The target is a DUF4375 domain-containing protein from Bacillaceae, possibly a single domain of it.

Target sequence: MENKYGKKVTPVHKFMRYFIDHNKNIPLQKLIDKKYDHSLFRPLLAETEDYVLQHISYIHAGSFVTYLIDTYGLDKFEQLYNKSEPENRLTEIYGMTTVELENEWIQYIKKNITFTSDDRLELDSFYIINSEIDSIDPEIFEKE

Starting minibinder sequence: MSRSREEVIEDLEDDFRYIHRNLFGSDPSEDDIEEFKSLVDDALDNDPELINDPDSLSGNLALIFALILF

Backbone model:
């Protein structure tokens, strides 16, 4: 698959399905919470796991945004990205709690994303980091 | 310390280049950079207080990066 820039990328939803199947999906509340912004998206990159966490955090964001746009439309999504405090904006714009949106997103991935043995082999090969993902603080993946 | 709008945009451009290279293994094109800067300008035009809250702007950039990636 190529994005709009002609680059080959593994589909973001397949990455997300891989994370869900391995219990390495980051709770949506943490992805949008200002408290976690530096650790997830702008870490100091002092350790290898910092790079891995940043990488999977952006993939999570890409999967969620793609889901929002495909499900509720680009116009509604554009109301979100122009404002501070996106947690409050999600509920206001979509009329759903963060937990409700997360559950819909995760169920969408589980129901609609075909995940083959070739997909697993590709993602395992892309991520020597299966072992590096295991080194990430497991609390990152836990719900509050 | 107070930063100008231009300084914030340049810092965010540096972040975009770094993250793009981590995700795709290559530098963004000039068209990618212009699109990114346009999205940052739009965010700052709609909510000027973002310049004073860089962590909130970073969250918006994560969403913008996701949009650009797809």
């Amino acid at each position: 698959m190529e994005n709009k820039y002609g680059k080959k990328v593994t589909p973001v939803h397949k990455f997300m399905r891989y994370f869900i199947d391995h219990n390495k999906n980051i709770p949506l509340q943490k992805l949008i919470d200002k408290k976690y912004d530096h650790s997830l998206f702008r870490p100091l990159l002092a350790e290898t796991e910092d790079y891995v966490l940043q990488h999977i955090s952006y993939i999570h964001a890409g999967s969620f945004v793609t889901y929002l746009i495909d499900t509720y439309g680009l116009d509604k999504f554009e109301q979100l990205y122009n404002k501070s405090e996106p947690e409050n904006r999600l509920t206001e714009i979509y009329g759903m709690t963060t937990v409700e949106l997360e559950n819909e997103w995760i169920q969408y991935i589980k129901k609609n994303i075909t995940f083959t043995s070739d997909d697993r082999l590709e993602l395992d090969s892309f991520y020597i980091i299966n072992s590096e993902i295991d080194s990430i603080d497991p609390e990152i993946f836990e719900k509050e | 310390m107070s930063r100008s709008r231009e300084e914030v945009i340049e810092d965010l451009e540096d972040d975009f280049r770094y993250i793009h290279r981590n995700l795709f293994g290559s530098d963004p094109s000039e068209d990618d950079i212009e699109e990114f800067k346009s999205l940052v300008d739009d965010a700052l035009d709609n909510d000027p207080e973002l310049i004073n809250d860089p962590d909130s702007l970073s969250g918006n950039l994560a969403l913008i990066f996701a949009l650009i990636l797809f």

All structures and outcomes here are computed predictions, and none has been checked by experiment.

Step 1 makes two mutations in the binder's fourth helix, S56E and L63M. Judged against the starting design, the variant's predicted hold on the target is neither firmer nor looser. The start has no reliable placement to compare with. In the variant, Glu56 forms a salt bridge with target Lys34 and a hydrogen bond to the backbone of Glu85, while Met63 rests on target Leu80 and Pro86. These plausible contacts bring no gain, and neither mutation is kept.

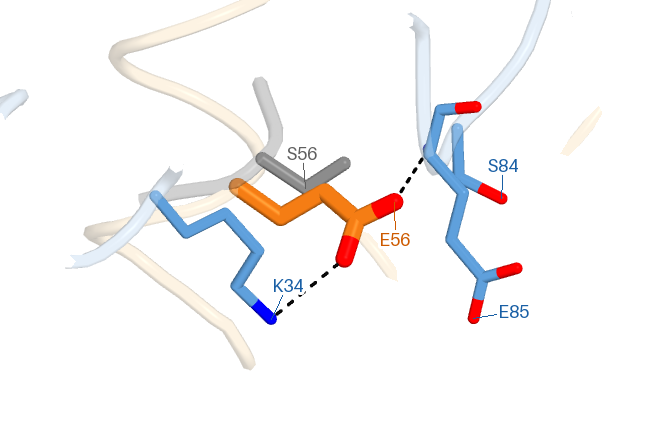
S56E beside target Lys34, Ser84 and Glu85, with the old side chain gray, the new one orange and target residues blue. Each close-up shows one of several predicted models, with close polar atoms joined by dashes; the description keeps to bonds found in a majority of the models.

Step 2 introduces L23M into the first helix of the starting design, and predicted binding holds steady. With either branched leucine or flexible methionine, the binder finds no convincing position on the target, so there are no contacts to interpret. Leu23 stays.

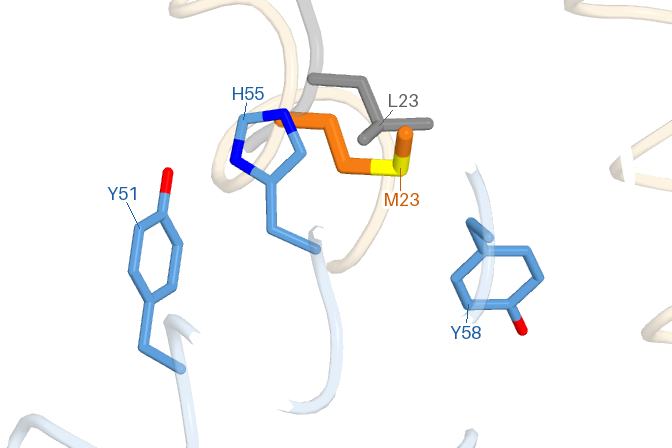
L23M with target Tyr51, His55 and Tyr58.

Step 3 pairs Y18Q in the first helix with S58Y in the fourth. The variant is predicted to bind better than the start. The binder now has a defined placement, in which Gln18 hydrogen-bonds to target Gln54, a natural pairing of amides, and the binder's Tyr58 lies against target Arg42. This step cannot divide the credit between them. Both are carried forward in the best design so far.

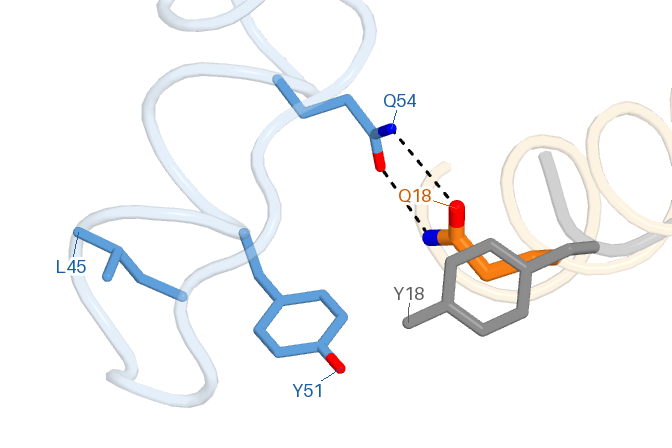
Y18Q with target Leu45, Tyr51 and Gln54.

Step 4 tries L69I near the end of the fourth helix. Against the best design so far, the modelled hold is looser. Leu69 only grazes target Tyr58, and isoleucine makes no consistent contact at all. Binder Leu63 also loses its packing on target Leu80. Isoleucine branches close to the backbone, which may disturb how this helix sits. Leu69 remains.

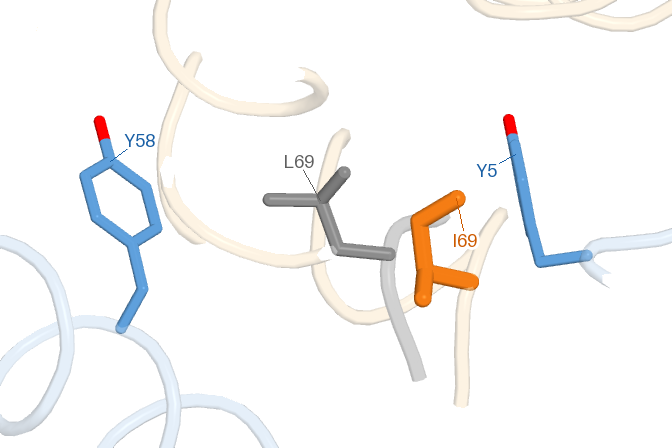
L69I with target Tyr5 and Tyr58.

Step 5 puts N22S into the first helix, and predicted binding declines. Asn22 packs on target Tyr51 and hydrogen-bonds to both its backbone and Gln54. The shorter serine bonds to target His55 instead, and the binder shifts. Its Ile19 and Leu23 pick up target Gln54 and Ile59, but Leu23 leaves target Tyr58, and Phe70 leaves both Tyr58 and Ile59. The asparagine probably helps set the binder's position, and it is retained.

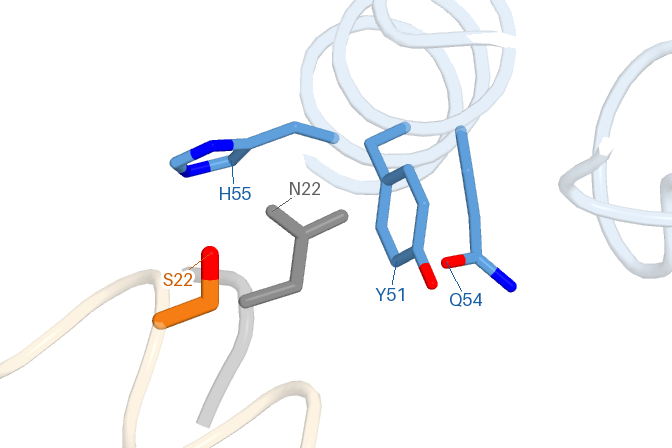
N22S with target Tyr51, Gln54 and His55.

Step 6 combines E35K in the second helix with I68L in the fourth. The prediction is equivalent to that for the best design so far. Glu35 packs on target Tyr5, which lysine merely brushes, and either residue at binder position 68 only skims target Lys7. Both sites appear peripheral, and neither mutation is adopted.

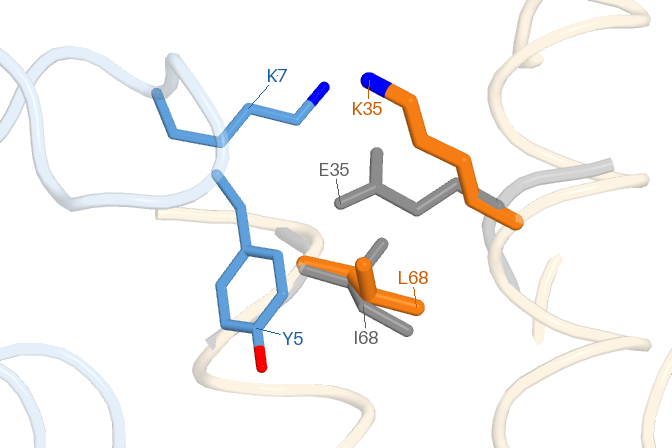
I68L and E35K with target Tyr5 and Lys7.

Step 7 returns binder position 58 to serine with Y58S. The expected hold on the target is neither stronger nor weaker. Serine keeps the contact with target Arg42 and adds a hydrogen bond to Asp37. Binder Asp15 gains a salt bridge to Arg42, and binder Ser56 meets target Ser84. Since this variant differs from the start only by Y18Q, that mutation appears sufficient for the gain in step 3. With no advantage to reverting, the binder keeps Tyr58.

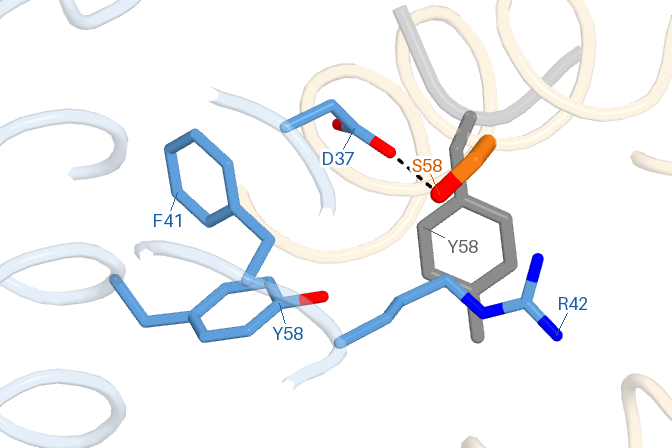
Y58S with target Asp37, Phe41, Arg42 and Tyr58.

Step 8 introduces L23F into the first helix, and computed binding declines. Leu23 nestles against target His55 and Tyr58, whereas with phenylalanine the binder has no dependable placement. An aromatic ring might seem a good partner for those residues, but it is probably too large or rigid for the space. Leucine stays.

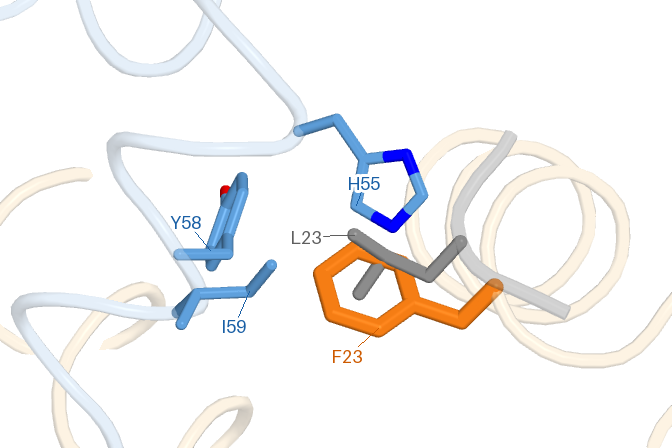
L23F with target His55, Tyr58 and Ile59.

Step 9 tests I19L, a helical turn away, and the predicted result is worse than the best design so far. Ile19 packs on target Tyr58, and leucine touches both Tyr58 and Gln54. However, binder Gln18 and Asn22 lose their hydrogen bonds to Gln54, and Asn22 also loses its bond to the target's Tyr51 backbone. Moving the side chain's branch point seems to crowd these polar neighbours, so Ile19 is kept.

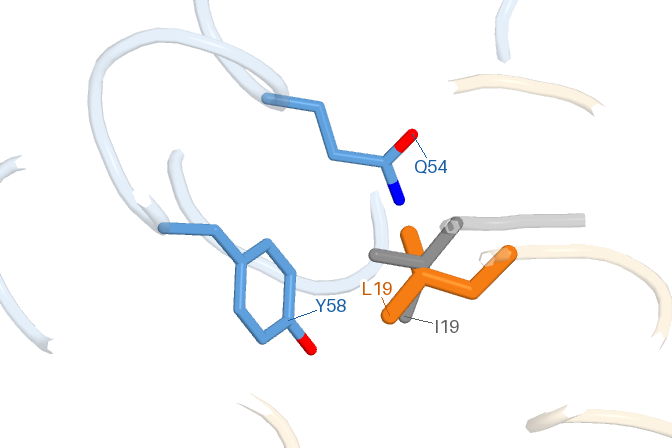
I19L with target Gln54 and Tyr58.

Step 10 reverses a charge in the fourth helix with D55R. The variant's predicted hold is looser. Asp55 sits near the like-charged target Asp37, but it also hydrogen-bonds to His38 and forms a salt bridge with Arg42. Arginine gives up both bonds and simply lies against target Lys34 and Asp37. Packing rearranges further along, with binder Phe70 leaving target Tyr58. Removing the repulsion apparently does not repay these losses, and Asp55 remains.

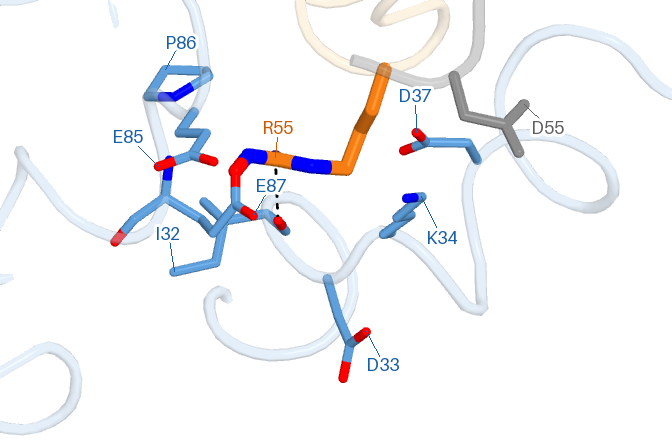
D55R with target Lys34, Asp37, Glu85 and Pro86.

Step 11 introduces L67F into the fourth helix, and predicted binding improves. Leu67 packs on target Tyr5 and Val65, and its backbone hydrogen-bonds to Asn3. Phenylalanine keeps Val65 and exchanges the other contacts for target Ile69, Leu74 and Phe77. These helical residues form a hydrophobic patch that the larger ring likely covers more fully. Phe67 joins the best design so far.

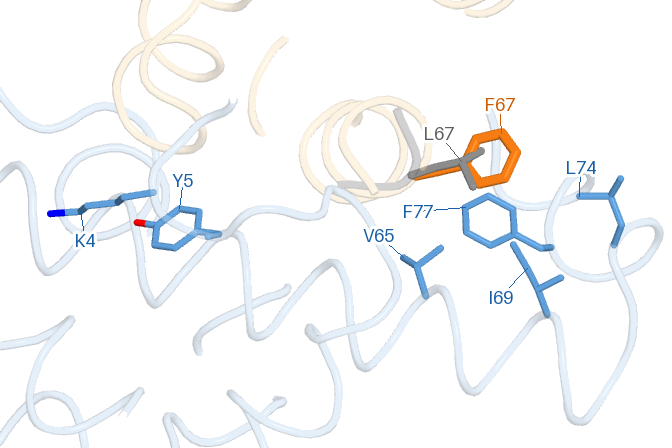
L67F with target Tyr5, Val65, Ile69, Leu74 and Phe77.

Step 12 combines L23F in the first helix with N60S in the fourth. The prediction is far worse than for the best design so far. Beforehand, Leu23 rests on target His55 and Tyr58, while Asn60 packs on target Lys83 and Ser84 and hydrogen-bonds to the Lys83 backbone. Afterwards, the binder cannot be placed reliably. L23F did harm alone in step 8, so the share due to N60S is unknown. Both are dropped.

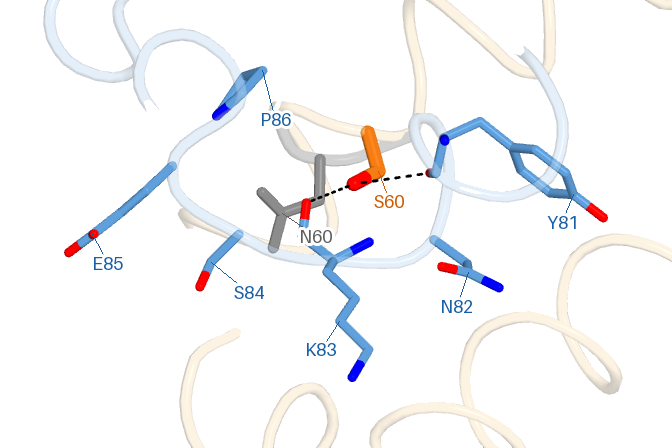
N60S with target Lys83, Ser84, Glu85 and Pro86.

Step 13 makes I64Q in the fourth helix, and the modelled hold is firmer. Ile64 packs on target Tyr81. Glutamine preserves that contact and adds a hydrogen bond to the backbone of target Leu80, which isoleucine's side chain cannot do. Binder Asn46 gains a bond to the target's Asn82 backbone and binder Leu63 reaches target Phe64, though Asn60 loses its bond to Lys83. A side chain that both packs and bonds seems to suit this junction of target helix and loop. Gln64 is carried forward.

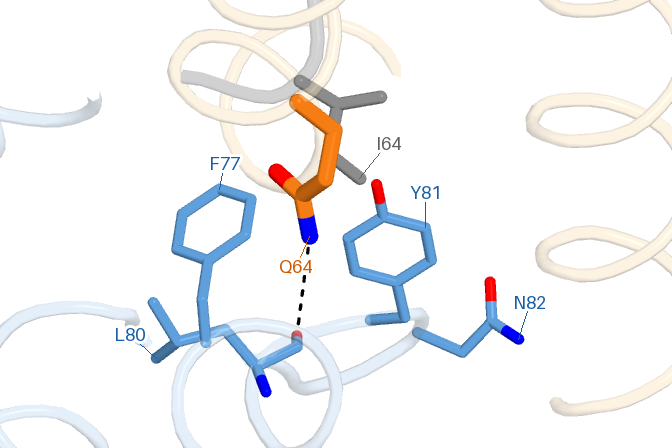
I64Q with target Phe77, Leu80, Tyr81 and Asn82.

Step 14 introduces G59I into the same helix, and expected binding holds steady. Gly59 scarcely reaches target Asp37 and Pro86, while isoleucine packs against both, plus Ile32, Asp33, Lys34 and Phe41. Binder Asp53 also gains a salt bridge with target Lys34. The added contact does not explain the flat result, although covering charged groups with a hydrocarbon may offset the packing. Gly59 stays.

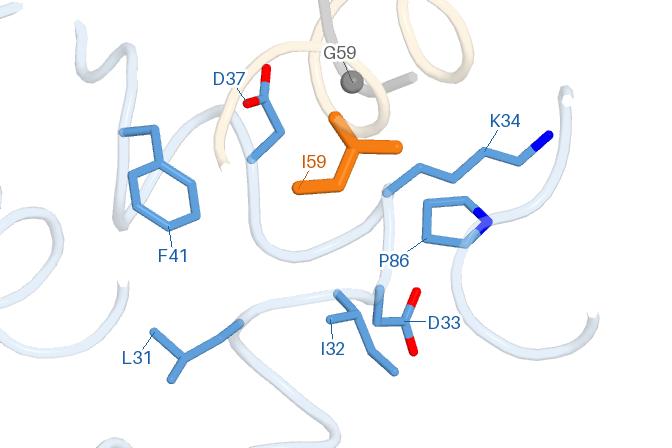
G59I with target Ile32, Asp33, Lys34, Asp37, Phe41 and Pro86.

Step 15 tries N60R next door, and the variant is predicted to bind better than the best design so far. By now Asn60 only brushes the target from Lys83 to Pro86. The long, positive arginine packs on target Ser84 and reaches Asp37 for a salt bridge, the likely source of the gain. Elsewhere, binder Asp15 and Ile19 settle on target Pro43, and binder Glu35 hydrogen-bonds to target Tyr81. Asp15 loses its salt bridge to Arg42, and Gln18 leaves target Leu45 and Gln54. Arg60 is kept.

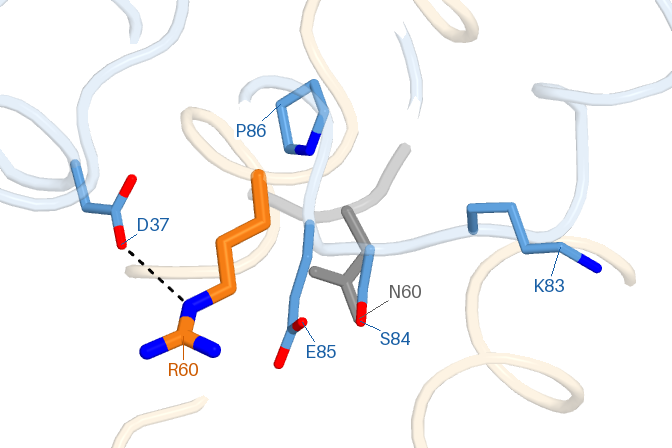
N60R with target Asp37, Lys83, Ser84, Glu85 and Pro86.

Step 16 changes that position again with R60L. The variant's predicted hold is far looser. Leucine packs on target Pro86 but gives up the Asp37 salt bridge and the Ser84 contact. Binder Asp15 and Ile19 leave target Pro43, and Asn22 leaves Tyr51. Asp15 regains target Arg42 and binder Asp55 bonds to target His38, evidently without compensating. This supports a need for charge and reach at position 60, and arginine remains.

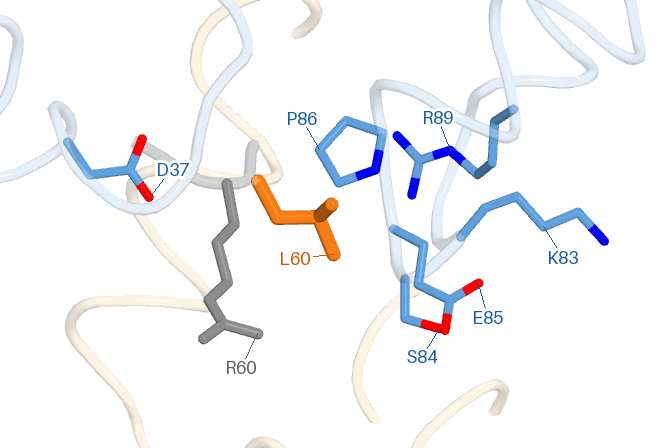
R60L with target Asp37, Ser84 and Pro86.

Step 17 introduces E35R into the second helix, and predicted binding is essentially unchanged. Glu35 packs on and hydrogen-bonds to target Tyr81, whereas arginine loses this and sits near the positive target Lys8. Binder contacts with target Pro43 give way to contacts with Arg42, and Asn22 regains its bond to the target's Tyr51 backbone. These exchanges may balance the local loss. Glu35 is retained.

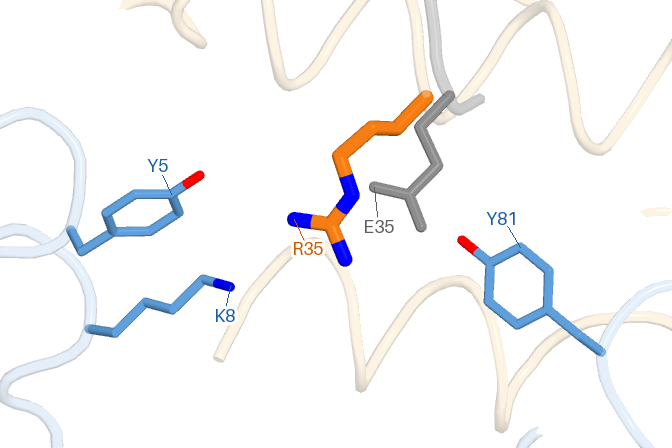
E35R with target Tyr5, Lys8 and Tyr81.

The best design overall comes from step 15 and carries Y18Q, S58Y, N60R, I64Q and L67F. It is predicted to bind far better than the start, with a confidently modelled interface.

Final sequence: MSRSREEVIEDLEDDFRQIHRNLFGSDPSEDDIEEFKSLVDDALDNDPELINDPDSLYGRLALQFAFILF

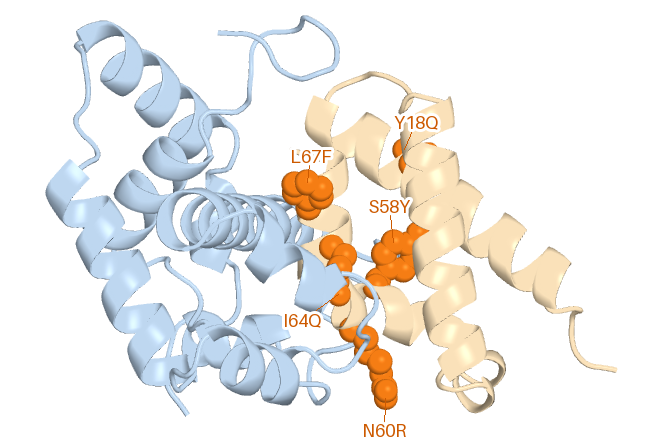
The final complex, with the target pale blue, the binder pale orange and side chains that differ from the start as orange spheres.

Against this target, the predictions favor a fourth helix with a hydrophobic core and polar anchors beside it. Binder position 67 suits an aromatic ring, covering target Val65, Ile69, Leu74, Phe77 and Tyr81. Leu63 lies on nearby hydrophobic residues, including target Phe64 and Leu80, while Leu69 and Phe70 meet target Tyr58. Position 64 suits a glutamine that packs on target Tyr81 and bonds to the backbone of Leu80 and Lys83. Position 60 suits a long, positive side chain that reaches target Asp37.

In the first helix, the predictions favor Ile19 and Leu23 against target Tyr58, with Asn22 on target Tyr51. Gln18 appears to help establish the placement, although its direct contacts later disappear. Binder positions 35, 58, 59 and 68 tolerate the mutations tried without benefit. The changes to avoid are a bulky ring at 23, serine at 22, arginine in place of Asp55, leucine at 60, and even the seemingly mild swaps between leucine and isoleucine at 19 and 69.